# Fitting a nanobody to a DUF3297 family protein

The target is a DUF3297 family protein from an unclassified Bradyrhizobium. Its site combines hydrophobic strand residues with loops bearing polar and charged side chains.

Target: MTDQLPDRLSVDPKSPYYNADVLARDIGIRFKGVEKDNVEEYCVSEGWVRVPVGTAKDRFGNPMTIKLSGPVEPYFRDKT

Starting nanobody: QVQLQESGGGLEQPGGSLRLSCATSGVTSDIEFTGWYRQAPGKQRELVATFDDGGATLYADFVEGRFTISRDNAKNTVYLQMNGLRPEDTAVYYCHALTKYRRGRPPYEYWGQGTQVTVSS

Predicted starting complex, target first:
Amino acid sequence: MTDQLPDRLSVDPKSPYYNADVLARDIGIRFKGVEKDNVEEYCVSEGWVRVPVGTAKDRFGNPMTIKLSGPVEPYFRDKT
Amino acid sequence: QVQLQESGGGLEQPGGSLRLSCATSGVTSDIEFTGWYRQAPGKQRELVATFDDGGATLYADFVEGRFTISRDNAKNTVYLQMNGLRPEDTAVYYCHALTKYRRGRPPYEYWGQGTQVTVSS
Repeated sequence: MTDQLPDRLSVDPKSPYYNADVLARDIGIRFKGVEKDNVEEYCVSEGWVRVPVGTAKDRFGNPMTIKLSGPVEPYFRDKT
Repeated sequence: QVQLQESGGGLEQPGGSLRLSCATSGVTSDIEFTGWYRQAPGKQRELVATFDDGGATLYADFVEGRFTISRDNAKNTVYLQMNGLRPEDTAVYYCHALTKYRRGRPPYEYWGQGTQVTVSS
């Protein structure tokens, strides 16, 4: 098996969990057994996903996100 | 196809309390976030509080523990309990709903008409 997703992955280039090569793949996330779109970061071992709340910004202009706890199963949609 | 109707605004003194209500109707099965924004004169609309369909909550920093978002699913109503009101809380408060993001279908935002909250200085 040459395809492995990391335990934790972020779309934020400033994150230590950013990985452009992995993110270039077509990645799906199942959260609590159901497909979850718009996930910005996940962690399988800690059991959460982070998602934006629309275009909301905090007082510093940073996107507001919320962490949702539960079982996380990332997968490649292009896997045979 | 979602309708949002706010109520409960009014005039209060500093330190006072108000409870805002947002009745939701229409096709709500695809709503991911329901919550409250506010807009003061001359300022941009800003998120106050929201929750997702699983009950996780998010508050803006300026809330500082003074406001509580809640819902009554049987009544399709979302509440914002506002305690410790300050003059800077004066704004129009809008109920807001955001649909789930899905591949091939961008999310929609729904807004209520707004309810005025005025806190005397």

Residues are numbered sequentially along each chain, without an antibody numbering scheme. All structures and changes in binding are computed, and none has been checked by measurement. Each mutant is made from and compared with the running best, initially the starting nanobody.

## The salt bridges and the hydrophobic patch

Binder Glu32 forms a salt bridge with target Lys36, and binder Arg103 forms one with target Asp26 while lying against Arg77. Do the swaps glutamate 32 to arginine and arginine 103 to tyrosine make a better or a worse binder?

Prediction: A far worse binder, with no reliable modelled pose. Losing both salt bridges is a plausible cause.

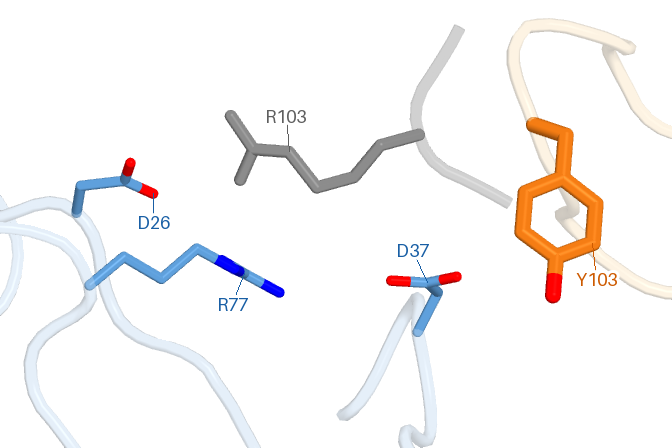
Arginine 103 to tyrosine, overlaid on the earlier pose, with the old side chain gray, the new one orange and target Asp26, Asp37 and Arg77 blue. The close-ups each come from a single predicted structure, whose polar contacts are dashed; the text goes by what most predictions agree on, which may be fewer bonds.

Binder Phe33 rests on target Val53 and Ile66, and binder Ala56 also meets Ile66. How do phenylalanine 33 to tyrosine and alanine 56 to glycine affect recognition?

Prediction: Recognition is expected to suffer greatly, and no clear pose emerges. The added hydroxyl may be costly to bury, while glycine removes a packing methyl group.

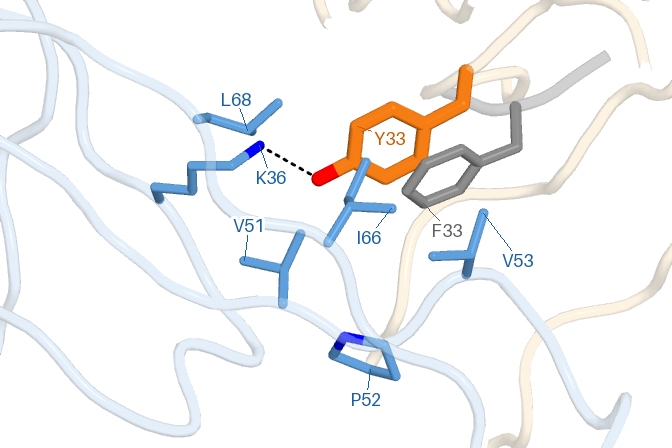
Phenylalanine 33 to tyrosine, with target Val51, Val53 and Ile66.

Binder Tyr101 lies against target Asp37 and Asn38, next to the Lys36 that pairs with binder Glu32. Do glutamate 32 to histidine and tyrosine 101 to lysine compromise binding?

Prediction: Yes, computed binding is severely compromised, and the pose is uncertain. Any attraction between the new lysine and target Asp37 apparently cannot replace the salt bridge and aromatic packing.

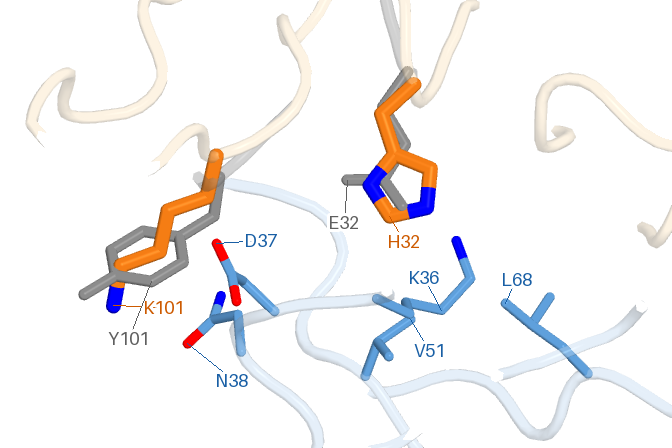
Tyrosine 101 to lysine and glutamate 32 to histidine, with target Lys36, Asp37 and Asn38.

Binder Leu58 sits against target Met64 and Ile66, while binder Tyr59 grazes Met64. Do leucine 58 to glutamine and tyrosine 59 to serine hurt binding?

Prediction: Yes, they hurt modelled binding badly, leaving no dependable pose. A polar amide probably suits this greasy patch poorly, though losing the tyrosine ring may also matter.

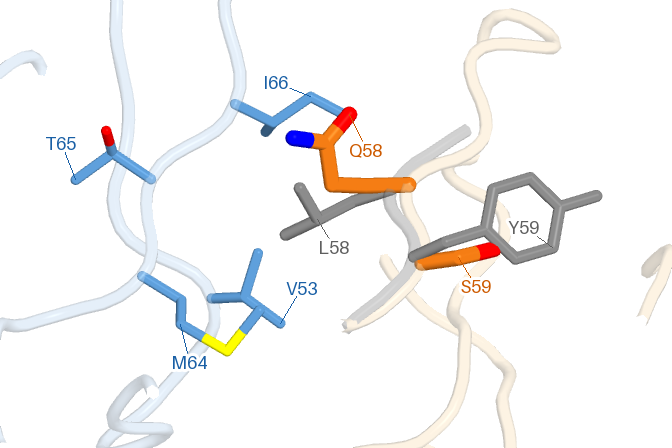
Leucine 58 to glutamine and tyrosine 59 to serine, overlaid on the earlier pose, with target Met64 and Ile66.

Binder Glu32 pairs with target Lys36, binder Tyr101 contacts Asp37 and Asn38, and binder Arg102 skims Asp37. Is the nanobody better or worse after glutamate 32 to glutamine, tyrosine 101 to arginine and arginine 102 to tyrosine?

Prediction: Far worse, and it cannot be placed reliably. Glutamine keeps glutamate's shape without its charge, which may be the problem, although no swap is isolated.

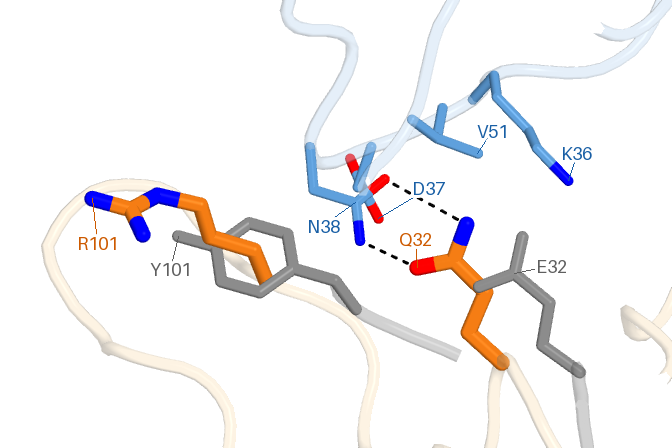
Tyrosine 101 to arginine and glutamate 32 to glutamine, with target Lys36, Asp37 and Asn38.

Binder Leu58 covers target Met64 and Ile66, binder Arg102 brushes Asp37, and binder Arg103 meets Asp26 and Arg77. What do leucine 58 to threonine, arginine 102 to lysine and arginine 103 to serine do to recognition?

Prediction: Computed recognition falls sharply, with no trustworthy pose. Threonine may be too short for the hydrophobic patch, and serine cannot keep the salt bridge.

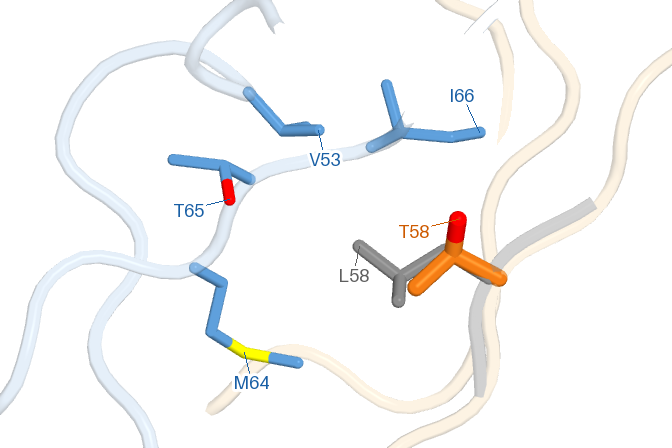
Leucine 58 to threonine, overlaid on the earlier pose, with target Val53, Met64 and Ile66.

## The Ile66 strand and the Asp37 loop

Binder Asp52 lies against target Leu68, and binder Arg102 only just reaches target Asp37. Do aspartate 52 to tyrosine and arginine 102 to tyrosine compromise binding?

Prediction: They don't; they strengthen predicted binding, and this mutant becomes the running best. Tyr52 rests on Leu68, while Tyr102 still only grazes Asp37. An aromatic ring probably suits leucine better than a carboxylate does, though either swap could contribute.

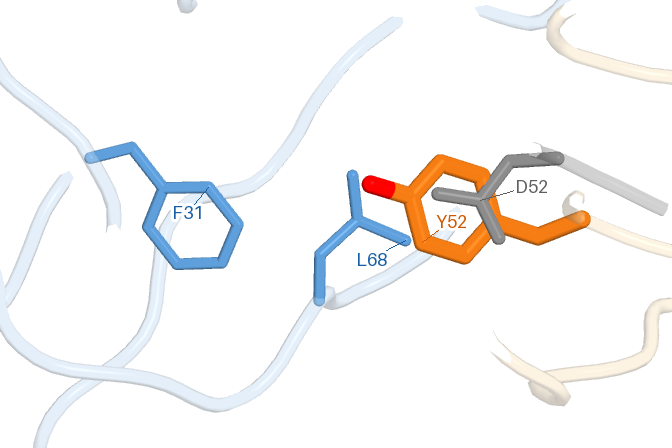
Aspartate 52 to tyrosine, with target Phe31 and Leu68.

Binder Ala56 contacts target Ile66, which binder Thr57 brushes, and binder Arg103 now makes a backbone hydrogen bond to target Asp37. Do alanine 56 to lysine, threonine 57 to proline and arginine 103 to proline hurt binding?

Prediction: Yes, binding is expected to be much poorer, and the pose is unresolved. The prolines may distort both loops, and lysine brings charge toward a hydrophobic surface.

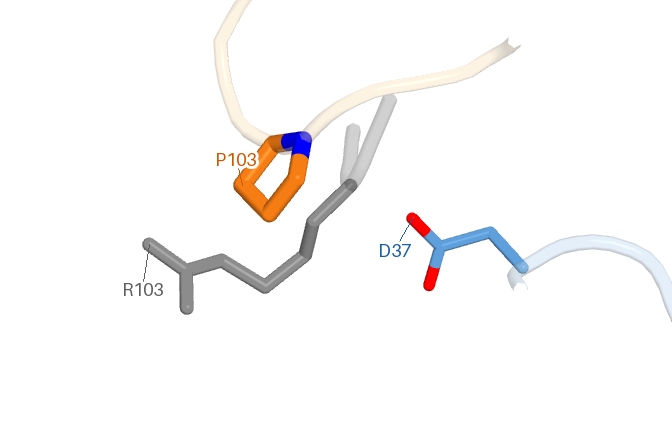
Arginine 103 to proline, overlaid on the earlier pose, with target Asp37.

Binder Thr57 lightly touches target Ile66, and binder Tyr101 leans on target Asp37 and Asn38. Do threonine 57 to alanine and tyrosine 101 to serine give a better or a worse binder?

Prediction: A worse binder, although both positions keep their modelled partners. Binder Phe33 gains target Val51 and binder Tyr37 gains target Ala56, while binder Ala56 leaves Ile66. These shifts do not clearly explain the decline.

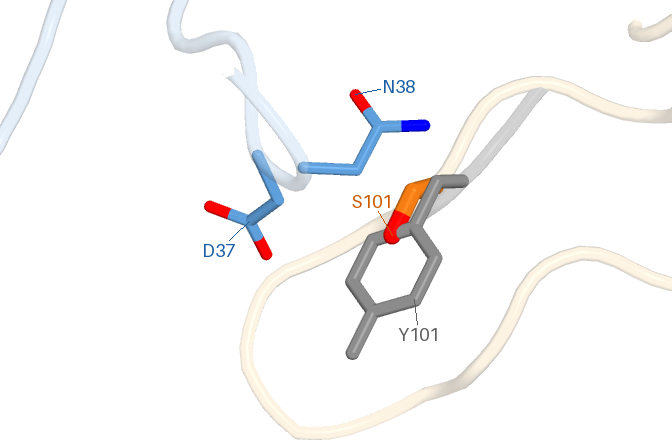
Tyrosine 101 to serine, with target Asp37 and Asn38.

Binder Phe33 covers target Val53 and Ile66, and binder Leu58 now meets Val53 and Met64. How does recognition respond to phenylalanine 33 to proline and leucine 58 to phenylalanine?

Prediction: Modelled recognition suffers heavily, with no convincing pose. Proline removes a broad packing surface and the new ring may crowd its neighbours, so shape probably matters alongside hydrophobicity.

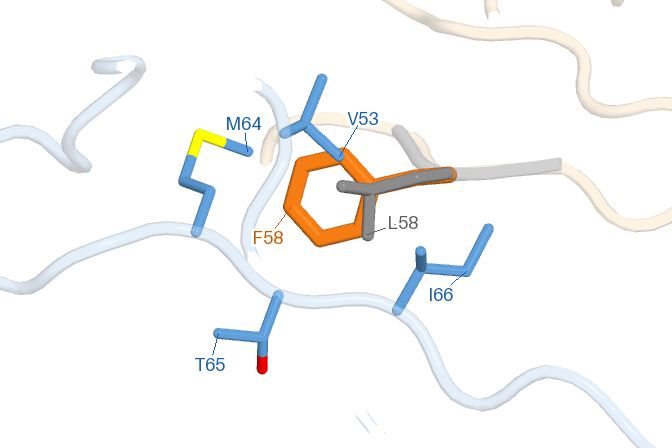
Leucine 58 to phenylalanine, overlaid on the earlier pose, with target Val53, Met64 and Ile66.

Binder Ala56 meets target Ile66, binder Leu98 skims target Val53 and Gly54, and binder Tyr101 contacts target Asp37 and Asn38. Is binding compromised by alanine 56 to proline, leucine 98 to threonine and tyrosine 101 to aspartate?

Prediction: Yes, computed binding is greatly compromised. Pro56 reaches Ile66 and Leu68, Thr98 rests on Gly54, and Asp101 hydrogen-bonds to Asn38 but no longer lies against Asp37. Repulsion between the aspartates, or strain from proline, may outweigh the new contacts.

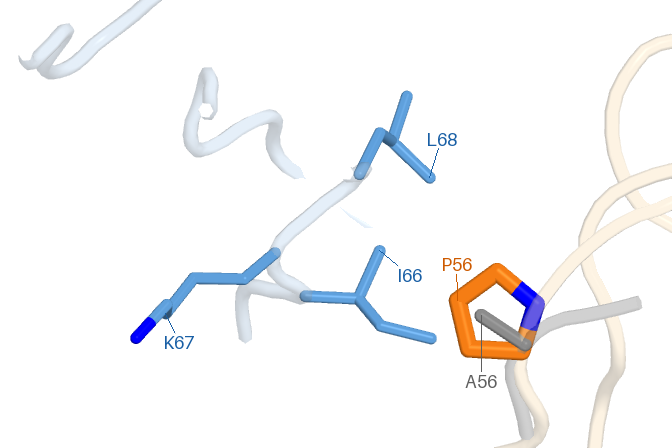
Alanine 56 to proline, with target Ile66, Lys67 and Leu68.

## The binding loops and their edges

Binder Glu32 still pairs with target Lys36, and binder Ala56 sits on target Ile66. Do glutamate 32 to tyrosine and alanine 56 to glutamine hurt binding?

Prediction: Yes, predicted binding drops steeply, and no firm pose remains. Tyrosine cannot supply the salt bridge, and glutamine may be too large or polar beside Ile66.

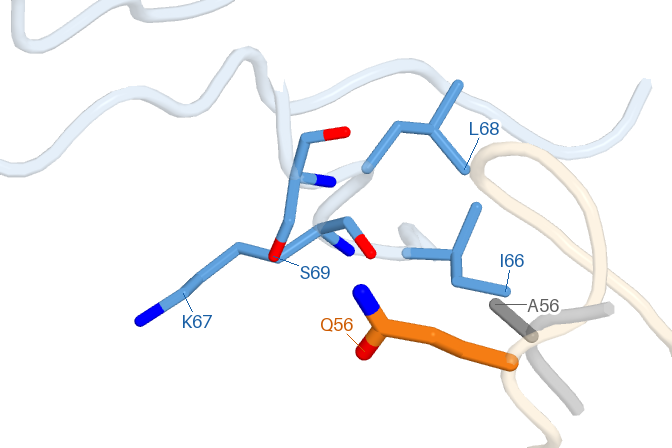
Alanine 56 to glutamine, overlaid on the earlier pose, with target Ile66, Leu68 and Ser69.

Binder Arg103 has its backbone hydrogen bond to target Asp37, while binder Pro107 has no lasting target contact. Do arginine 103 to proline and proline 107 to alanine improve or worsen the binder?

Prediction: They make it far worse, with an uncertain pose. Proline lacks a backbone NH and might disrupt that bond, and either swap could reshape CDR3.

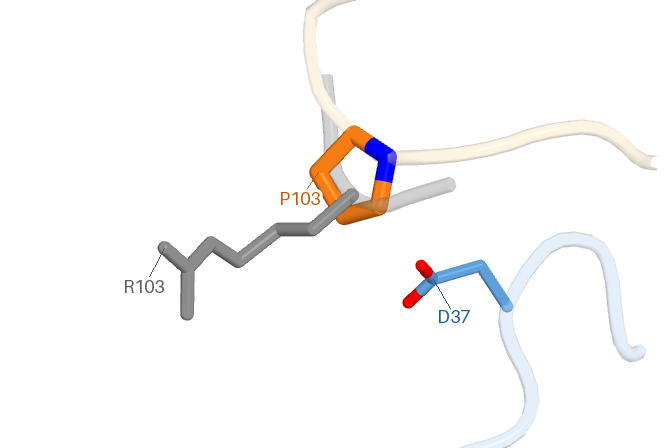
Arginine 103 to proline, with target Asp37.

Binder Lys100 has no regular target partner, and binder Tyr101 rests on target Asp37 and Asn38. What effect do lysine 100 to proline and tyrosine 101 to asparagine have on recognition?

Prediction: Modelled recognition improves, giving a new running best. Pro100 grazes target Lys36, and Asn101 lies against Asp37, their backbones hydrogen-bonded. Binder Phe33 gains target Leu68, binder Tyr102 gains target Val34, and binder Tyr52 hydrogen-bonds to target Lys32, while binder Arg103 loses its bond to Asp37. Together the swaps may set CDR3 in a shape that suits backbone pairing.

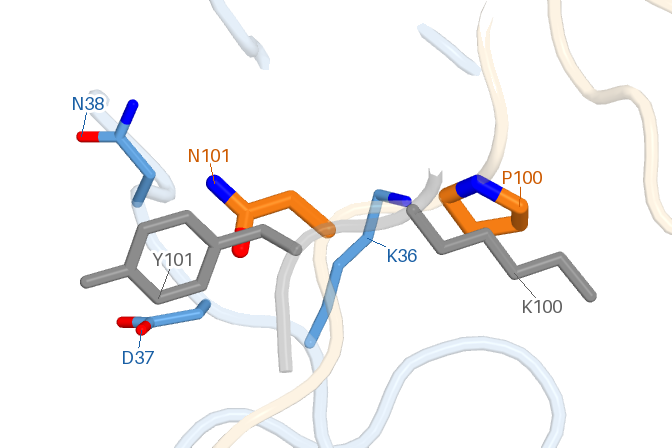
Tyrosine 101 to asparagine and lysine 100 to proline, with target Lys36, Asp37 and Asn38.

Binder Thr34, Gly54 and Tyr108 make no persistent target contact. Do threonine 34 to leucine, glycine 54 to glutamate and tyrosine 108 to glutamate compromise binding?

Prediction: No, they strengthen computed binding, and all three join the running best. None of the new residues engages the target steadily. Binder Glu32 and Asp53 gain target Leu68, and binder Tyr52 gains Ile66 but loses its bond to target Lys32. Binder Phe33 leaves Leu68, and binder Thr50 leaves target Val53. The benefit seems indirect, and the contacts do not establish its cause.

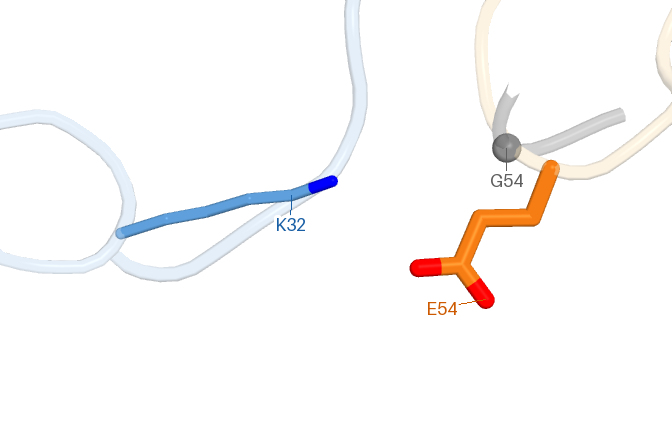
Glycine 54 to glutamate, with target Lys32.

Binder Glu32 pairs with target Lys36 and touches Leu68, binder Phe33 covers target Val53 and Ile66, and binder Leu98 brushes target Gly54. Do glutamate 32 to tyrosine, phenylalanine 33 to leucine and leucine 98 to tyrosine hurt binding?

Prediction: Yes, expected binding is far poorer, with no reliable pose. Losing the salt bridge and the neighbouring ring probably undermines CDR1, though Tyr98 may also interfere.

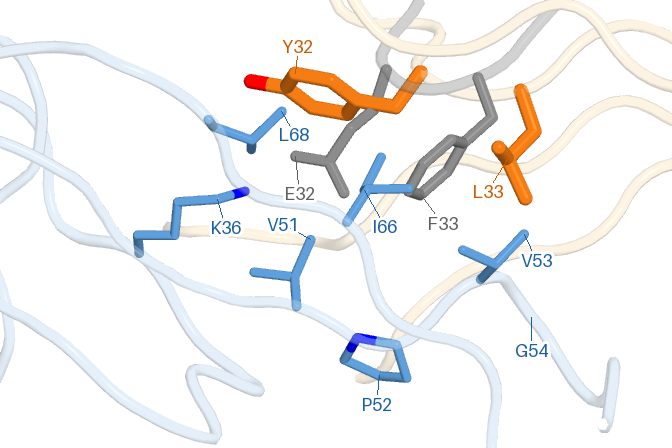
Phenylalanine 33 to leucine and glutamate 32 to tyrosine, with target Lys36, Val53, Ile66 and Leu68.

## The whole interface

The overall best carries Leu34, Tyr52, Glu54, Pro100, Asn101, Tyr102 and Glu108. It is predicted to bind far better than the starting nanobody, with a confidently modelled interface.

Final nanobody: QVQLQESGGGLEQPGGSLRLSCATSGVTSDIEFLGWYRQAPGKQRELVATFYDEGATLYADFVEGRFTISRDNAKNTVYLQMNGLRPEDTAVYYCHALTPNYRGRPPEEYWGQGTQVTVSS

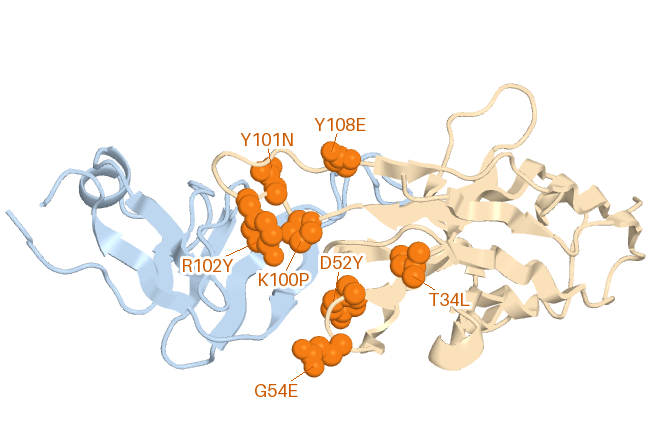
The final complex, with the target pale blue, the binder pale orange and side chains that differ from the start as orange spheres.

On the target's hydrophobic patch, the predictions favor well-fitted aromatic or aliphatic side chains: binder Phe33 on Val53 and Ile66, binder Tyr52 on Ile66 and Leu68, and binder Leu58 on Val53, Met64 and Ile66. Framework Leu47 covers target Ala56 and Met64, and binder Asp53 hydrogen-bonds to the backbone of target Ser69.

At the polar loop, they favor an acidic binder residue 32 facing target Lys36, and a CDR3 that pairs backbone to backbone, Asn101 with target Asp37 and Arg103 with target Glu35. Between them, binder Tyr102 rests on target Val34.

They disfavor mutants that remove the charge at binder position 32, replace Phe33, Ala56, Leu58 or Arg103, or put a charged side chain at 101. Because every swap comes with others, these cautions rest on combinations and do not prove that any one residue is indispensable.